Interviewer: Which surface does this 63-residue minibinder cover on its target, a transposase family protein from Pseudomonadota?

The target sequence is: MTVVTVGIDLAKNVFAVHGVNAAGKAVLVKPLVRRAKLLELIATLPACLIGIEACTGAHYWAREFQKMGHTVRIMAPQLVSPYRMGGRHGKNDAADAAAICEAVTRPNMRFVPIKSVEQQGQLFVHRAHQGYVSERTALINRIRGLLSELGIVLPQVQNGI

The starting binder is: SMLEKAADIVVATWYKTGDQRLHEIVEILEIMIGESPNPEEAEIDRQFGKALYEAMEEYREAV

Folding the sequences together gives this model.
């Protein structure tokens, strides 16, 4: 019996999770969670309060966590911002999740109503999606560049990549 | 998939080192995993993912 409040940083491609017990002590700290693993992780938790910031995808995640029995609250990012105090080091996805976890418990915090699938479908139809297609070769080359900074050089893929 | 296996070991290596470049690699891998590759792209992904997994396994043991 441990976790009563969880803050989740829903970054674009990866996630950070910060969970505290009733005493407010951090007892679940997962600063880098792959998308495929997030639902698995949250499903292991006893029913608790989950805070997230409003963003693309927040309502989907909120509905999924609600199905698991959790109480989910979405907050506007500008209301969470004060809980991200300066002076933190630059590796702070964990700090973002912790700030969300603190903010969700604050008295007078305001929450965004969770939208249904139909409400989001209507909104999605009207939004211009930024439809830039990522080139896989460019992504691979960026990874190779980062690896070279670590002293790692991968063999070329057979068809010249 | 091999990209997913590679992503898992890069995550494990990031937990060991805290190196932000590994975090960025995971972000890029998640973009690739989230797309629907054609067959040629899927074979490239498999070869690249295997190479990355093997190199990261060796690197992780060294650090």
């Amino acid at each position: 019996m441990t976790v009563v409040t969880v803050g989740i940083d829903l970054a674009k491609n990866v996630f950070a999770v910060h969970g505290v017990n009733a005493a407010g002590k951090a007892v679940l700290v997962k600063p880098l969670v792959r998308r495929a693993k997030l639902l698995e992780l949250i499903a292991t938790l006893p029913a608790c309060l989950i805070g997230i910031e409003a963003c693309t995808g927040a309502h989907y995640w909120a509905r999924e966590f609600q199905k698991m029995g959790h109480t989910v609250r979405i907050m506007a990012p500008q209301l969470v911002s004060p809980y991200r105090m300066g002076g933190r080091h630059g590796k702070n996805d964990a700090a973002d999740a912790a700030a969300i976890c603190e903010a969700v418990t604050r008295p007078n915090m305001r929450f965004v109503p969770i939208k249904s699938v139909e409400q989001q479908g209507q909104l999605f139809v009207h939004r211009a999606h930024q439809g830039y297609v990522s080139e896989r070769t460019a992504l691979i080359n960026r990874i190779r560049g980062l690896l070279s900074e670590l002293g790692i050089v991968l063999p070329q893929v057979q068809n010249g990549i | 998939s091999m990209l997913e296996k590679a992503a898992d070991i890069v995550v494990a290596t990031w937990y060991k080192t805290g190196d932000q470049r590994l975090h960025e690699i995971v972000e890029i891998l998640e973009i690739m995993i989230g797309e629907s590759p054609n067959p040629e792209e899927a074979e490239i992904d498999r070869q690249f993912g295997k190479a990355l997994y093997e190199a990261m396994e060796e690197y992780r043991e060294a650090v």

Designer: Its three helices span two patches: a largely hydrophobic stretch from the target's Arg136 to Ile161, and a region around the target's Val14, Leu32 and Arg34. All structures and binding effects here are computed, not measured.

Interviewer: The first candidate mutates isoleucine 33 to threonine and leucine 52 to tyrosine. Ile33 grazes the target's Arg34, and Leu52 rests against its Leu147 and Leu154. Would binding be better or worse?

Designer: Far worse, by prediction, and no reliable complex emerges. Tyrosine may crowd those leucines, but either mutation could be responsible.

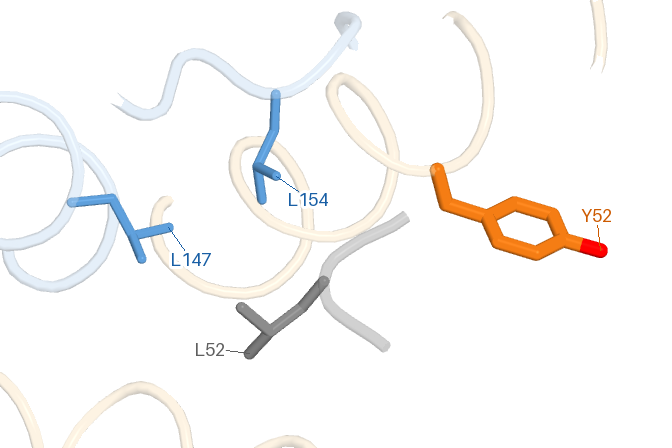
Leucine 52 to tyrosine overlaid on the earlier pose by target Leu147 and Leu154, with the old side chain gray, the new orange and target residues blue. Each close-up shows one of several predicted models, with close polar atoms joined by dashes; the description keeps to bonds found in a majority of the models.

Interviewer: Leu29 touches the target's Ile143, while Gln47 touches its Val157 and hydrogen-bonds to its Gln158 backbone. Does leucine 29 to phenylalanine, with glutamine 47 to asparagine, strengthen the hold?

Designer: No, predicted binding gets much weaker, with no dependable placement. Phenylalanine could be too bulky, or asparagine too short.

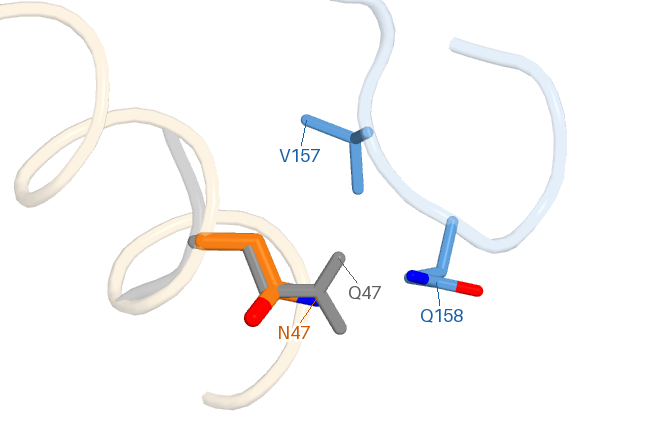
Glutamine 47 to asparagine overlaid on the earlier pose, by target Val157 and Gln158.

Interviewer: Gln20 has no lasting target contact. What does glutamine 20 to leucine do?

Designer: Nothing notable; predicted binding holds steady. Leucine finds no partner either, so the starting design stays.

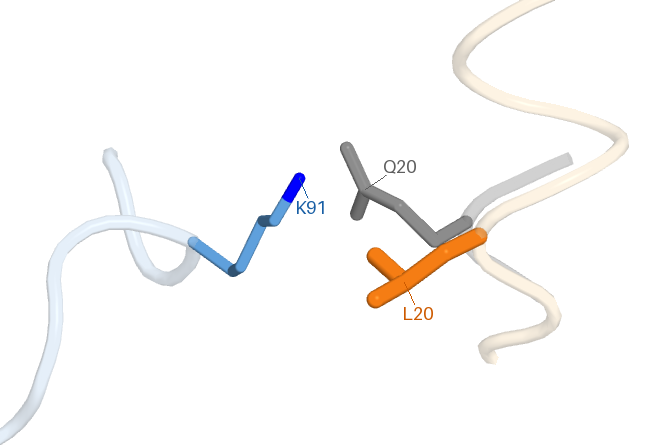
Glutamine 20 to leucine, with target Lys91.

Interviewer: Arg21 lies against the target's Leu146, Glu149 and Leu150, with a salt bridge and backbone hydrogen bond to Glu149. Predict the consequence of arginine 21 to lysine.

Designer: Probably stronger engagement, making this the best design so far. Lysine keeps the packing but loses both polar bonds, and binder Val26 and Glu30 each lose a contact. None of that explains the gain.

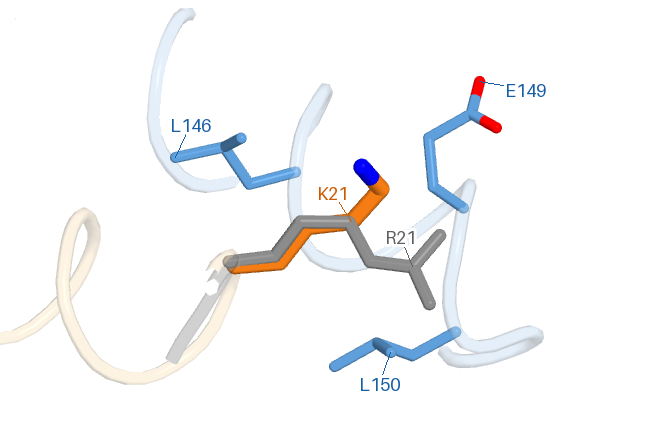
Arginine 21 to lysine, with target Leu146, Glu149 and Leu150.

Interviewer: Loop residue Glu35 forms a salt bridge with the target's Arg136. Might glutamate 35 to glycine be expected to bind more poorly?

Designer: No, it should be similar, and it isn't adopted here. Glycine only grazes that arginine, but binder Pro37 now leans on it, perhaps compensating.

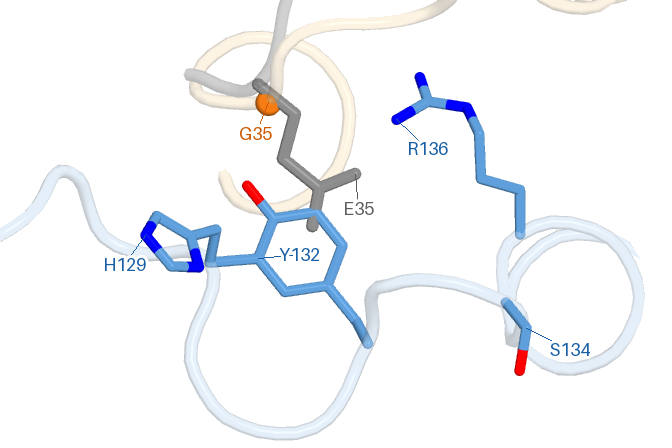
Glutamate 35 to glycine, with target His129, Tyr132 and Arg136.

Interviewer: Ala7, in the first helix, sits against the target's Arg34. Better or worse after alanine 7 to proline?

Designer: Much worse, apparently; the prediction settles on no convincing complex. Proline lacks a backbone amide hydrogen and probably distorts the helix.

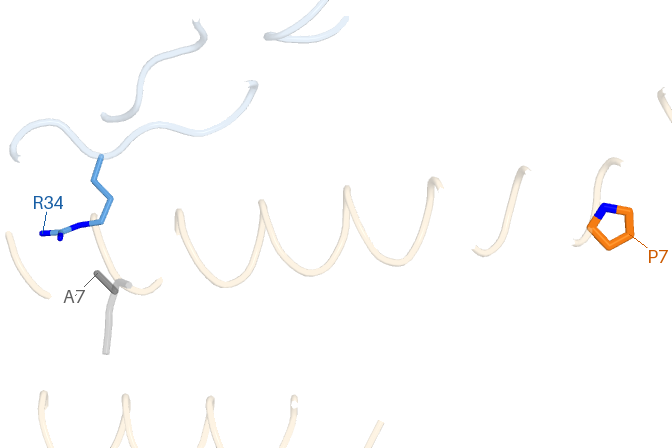
Alanine 7 to proline overlaid on the earlier pose, by target Arg34.

Interviewer: Glu4 brushes the target's Arg34, and Val11 contacts its Leu32 and Arg34. Does glutamate 4 to tryptophan, with valine 11 to glutamate, strengthen binding?

Designer: No, modelled binding gets weaker. The binder shifts, with Trp4 meeting the target's Lys12 and Glu11 grazing its Ala54 and Val112. Binder Ala7 and Asp8 leave Arg34. Putting charge against Leu32 may contribute.

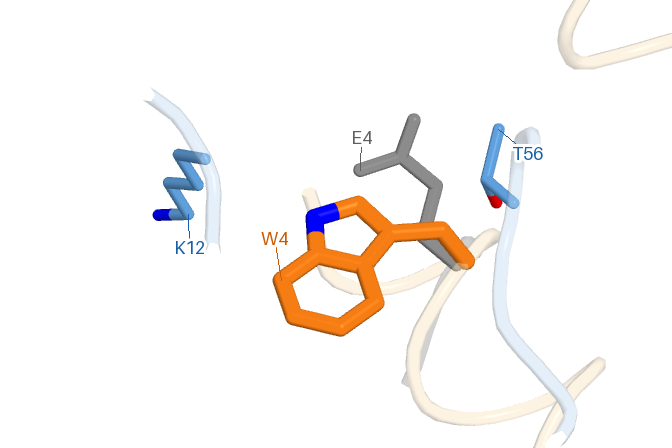
Glutamate 4 to tryptophan, with the old binder overlaid on the new pose, by target Lys12 and Thr56.

Interviewer: Gly18 has no lasting contact, while His23 touches the target's Leu32 and hydrogen-bonds to its Asp93. What do glycine 18 to arginine and histidine 23 to tyrosine do?

Designer: They strengthen predicted binding, and both carry forward. Tyrosine retains those contacts and adds the target's Val14, while arginine brushes its Pro31. Binder Val26 regains Leu32, and binder Glu27 no longer sits near the like-charged Asp93. The larger ring plausibly fits better, though neither mutation appears alone.

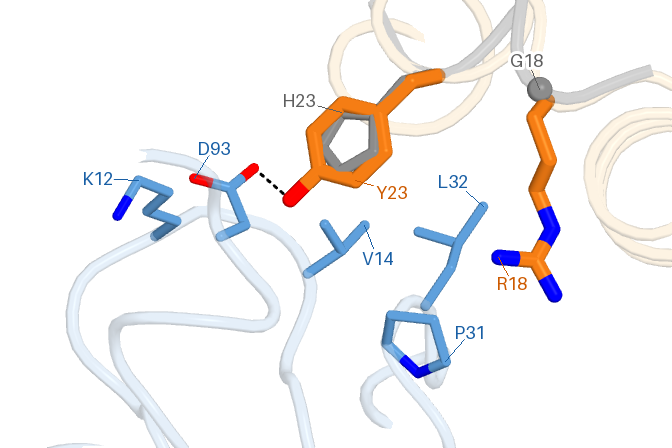
Histidine 23 to tyrosine and glycine 18 to arginine, with target Val14, Pro31, Leu32 and Asp93.

Interviewer: Take glutamate 4 to aspartate, glutamate 35 to glycine and alanine 51 to isoleucine. Glu4 brushes the target's Arg34, Glu35 now contacts its His129 and Arg136, and Ala51 touches its Pro155. What consequence do you predict?

Designer: Probably stronger engagement, so all three join the best design so far. Asp4 gains a salt bridge and, through its backbone, a hydrogen bond with Arg34. Ile51 adds the target's Leu154. Gly35 touches nothing steadily, and binder Phe48 and Tyr59 each shed a contact. Glycine alone was neutral earlier, which suggests the other two supply the gain.

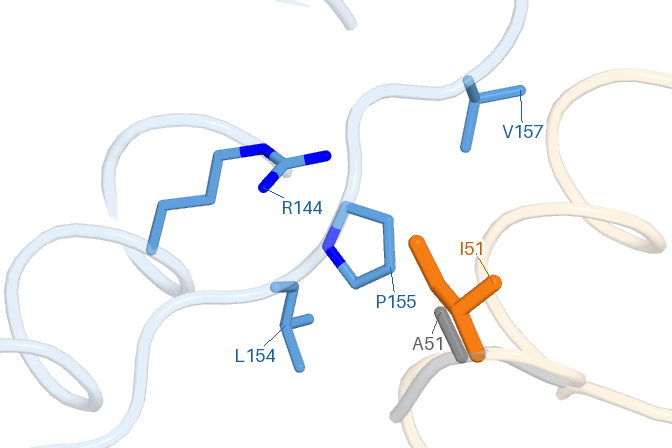
Alanine 51 to isoleucine, with target Leu154, Pro155 and Val157.

Interviewer: Ile28 nestles against the target's Leu139, Arg142 and Ile143, and Ile33 grazes its Arg34. Might isoleucine 28 to lysine, with isoleucine 33 to tyrosine, bind more poorly?

Designer: Yes, far poorer binding is expected. The binder moves, and neither new residue holds a contact. Lysine seems ill suited to hydrophobic neighbours and a nearby arginine, though tyrosine may share the blame.

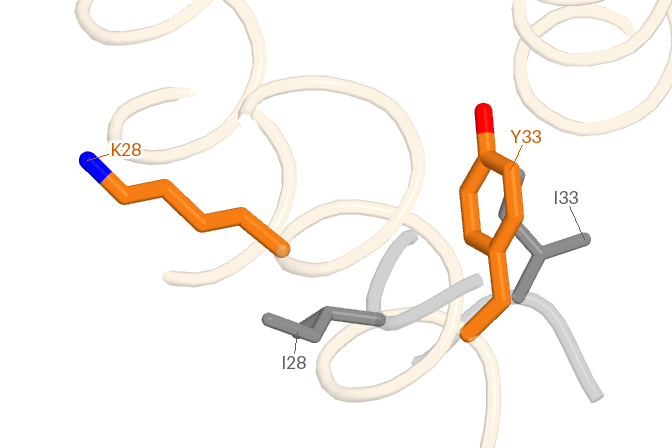
Isoleucine 28 to lysine and isoleucine 33 to tyrosine, with the old binder overlaid on the new pose and no target residue near enough to draw.

Interviewer: Arg18 brushes the target's Pro31, Val26 touches its Leu32, and Phe48 contacts its Ile140, Ile143 and Leu154. Better or worse after arginine 18 to lysine, valine 26 to isoleucine and phenylalanine 48 to methionine?

Designer: Far worse, the prediction says. Ile26 and Met48 keep the same partners, but Lys18 has none. Binder Asp8 loses a salt bridge to the target's Lys37, and binder Glu30 a hydrogen bond to its Arg35 backbone. The contacts single out no culprit.

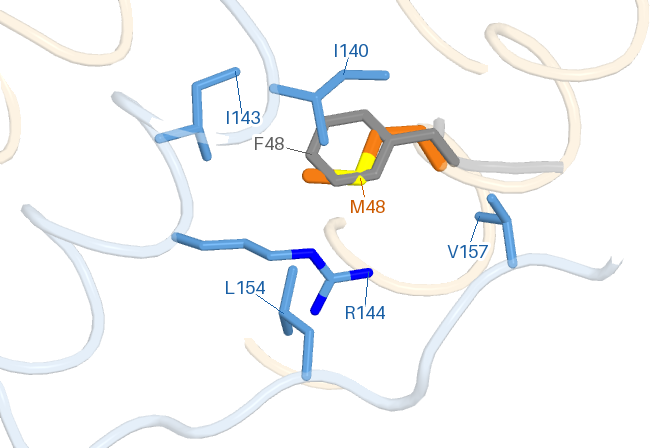
Phenylalanine 48 to methionine, with target Ile140, Ile143 and Leu154.

Interviewer: Asp4 bonds to the target's Arg34, Ala7 rests on it, and Ile31 touches the target's Asn13. Do aspartate 4 to glutamate, alanine 7 to asparagine and isoleucine 31 to valine strengthen the hold?

Designer: No, computed binding gets much weaker. Asn7 still meets Arg34, but Glu4 loses both bonds, and Val31 only skims the target's Asn13 and Leu139. Side-chain length may matter at both 4 and 31.

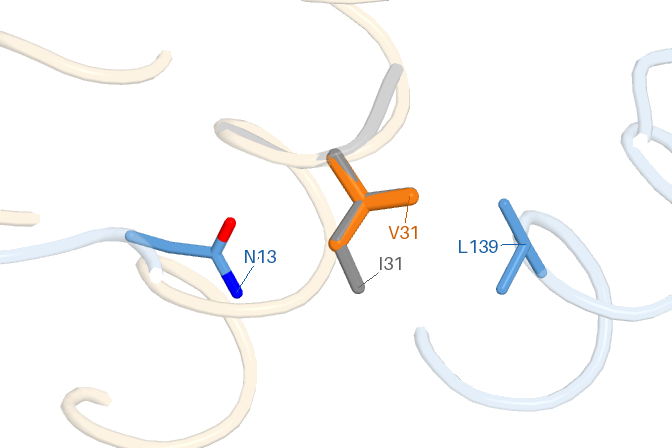
Isoleucine 31 to valine, with target Asn13 and Leu139.

Interviewer: Tyr15 covers the target's Pro31 and Leu32, hydrogen-bonding to the latter's backbone. Arg18 brushes that proline, and Glu27 touches the target's Asn13 and Val14. What do tyrosine 15 to valine, arginine 18 to tryptophan and glutamate 27 to isoleucine do?

Designer: They greatly weaken predicted binding. The binder repositions, and none of the three holds a contact. Valine lacks tyrosine's ring and hydroxyl, which is one plausible cause.

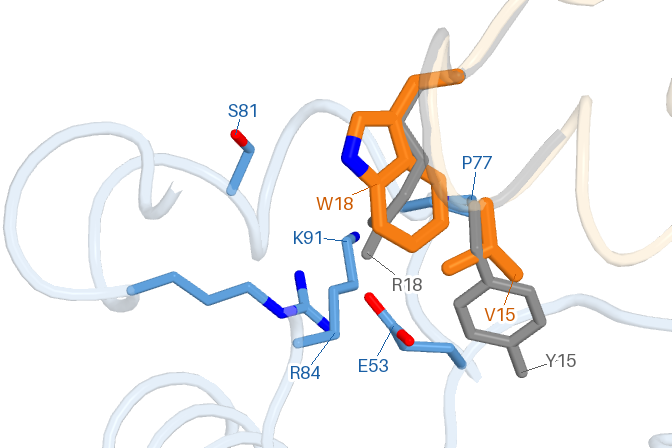
Tyrosine 15 to valine and arginine 18 to tryptophan, with the old binder overlaid on the new pose, by target Pro77, Ser81 and Arg84.

Interviewer: Asp8 pairs with the target's Arg34 and Lys37. Glu30 pairs with that arginine and contacts the target's Asn13 and Arg35, while Gln47 touches its Val157 and Gln158. Predict the consequence of aspartate 8 to tryptophan, glutamate 30 to aspartate and glutamine 47 to tyrosine.

Designer: Probably far weaker engagement. In the shifted complex, both aromatics lack partners and Asp30 merely grazes the target's Thr56. Removing one acid and shortening another likely loosens the grip on Arg34.

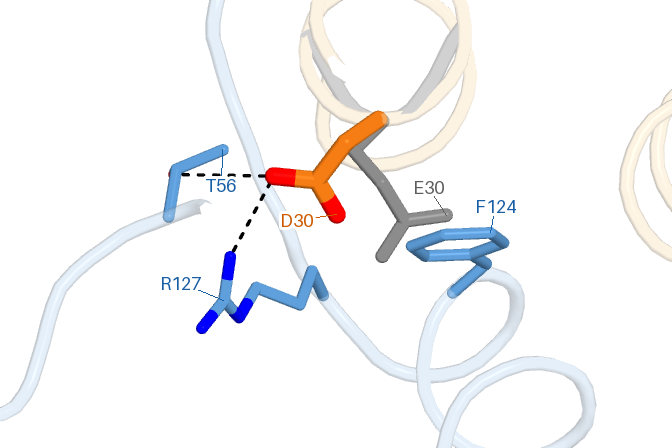
Glutamate 30 to aspartate, with the old binder overlaid on the new pose, by target Thr56, Phe124 and Arg127.

Interviewer: Loop residue Asp19 just reaches the target's Leu150. Might aspartate 19 to glutamate bind more poorly?

Designer: Yes, much poorer binding is expected, with no trustworthy placement. That faint contact can't explain it; aspartate may stabilize the turn into the second helix.

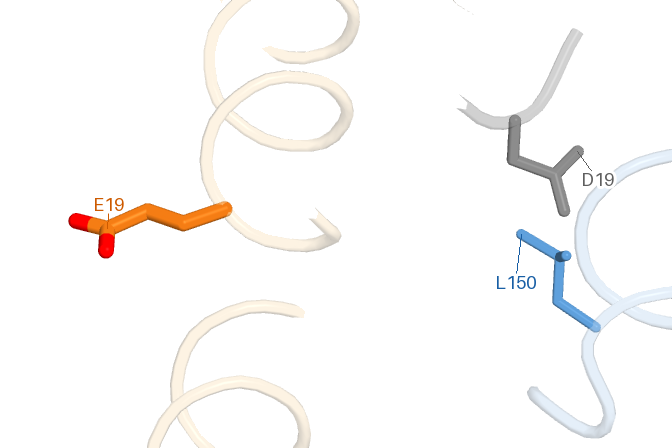
Aspartate 19 to glutamate overlaid on the earlier pose, by target Leu150.

Interviewer: Glu41 lies against the target's Arg136, and Phe48 against its Ile140, Ile143 and Leu154. Better or worse after glutamate 41 to tyrosine and phenylalanine 48 to tryptophan?

Designer: Neither; it should be similar, so they aren't kept. Tyr41 hydrogen-bonds to the backbone of the target's Gly131 and Tyr132 and adds packing, while Trp48 adds the target's Val157. There seems to be room for both, but extra contacts bring no predicted advantage.

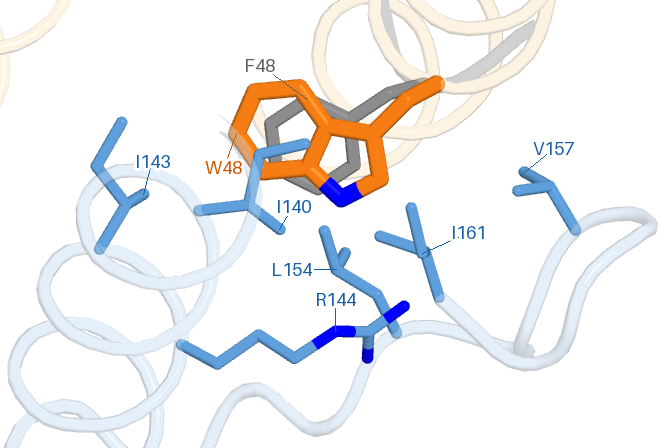
Phenylalanine 48 to tryptophan, with target Ile140, Ile143, Leu154 and Val157.

Interviewer: Ile28 contacts the target's Leu139, Arg142 and Ile143, Glu30 pairs with its Arg34, and Pro37 grazes its Arg136. Do isoleucine 28 to leucine, glutamate 30 to arginine and proline 37 to asparagine strengthen binding?

Designer: No, predicted binding gets far weaker, and the binder shifts. Leu28 loses Leu139, while Arg30 and Asn37 lack steady partners. Repulsion between Arg30 and the target's Arg34 is a likely contributor.

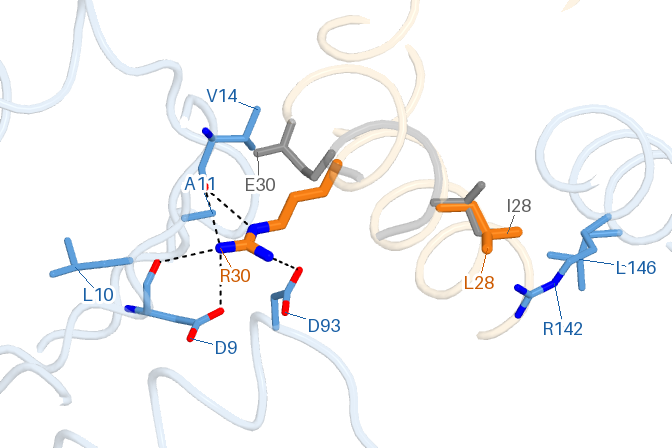
Glutamate 30 to arginine and isoleucine 28 to leucine, with the old binder overlaid on the new pose, by target Val14, Asp93, Arg142 and Leu146.

Interviewer: Which design comes out best overall?

Designer: The one carrying Asp4, Arg18, Lys21, Tyr23, Gly35 and Ile51. It is predicted to bind far better than the start, with a confidently modelled interface.

Its sequence is: SMLDKAADIVVATWYKTRDQKLYEIVEILEIMIGGSPNPEEAEIDRQFGKILYEAMEEYREAV

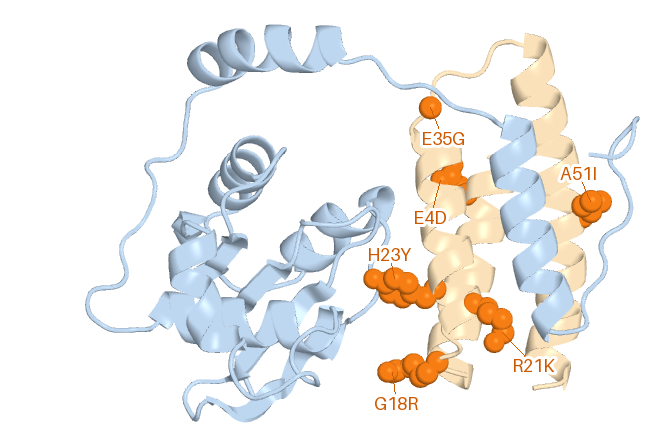
The final complex, with the target pale blue, the binder pale orange and side chains that differ from the start as orange spheres.

Interviewer: What does this target want from a binder?

Designer: The predictions favor acids at binder positions 4, 8 and 30 around the target's Arg34, with aspartate at 4 and glutamate at 30. They favor binder Val11, Trp14, Tyr15 and Tyr23 around the target's Leu32, with the tyrosines also supplying hydrogen bonds. On the other patch, they favor hydrophobic side chains at binder positions 25, 28, 29, 32, 51 and 52, an aromatic at 48, and lysine over arginine at 21.

They disfavor proline at 7 and glutamate at 19, each costly alone. Evidence from combined mutations also argues, less firmly, against charge at 11 or 28, a positive residue at 30, and bulky rings at 29 or 52.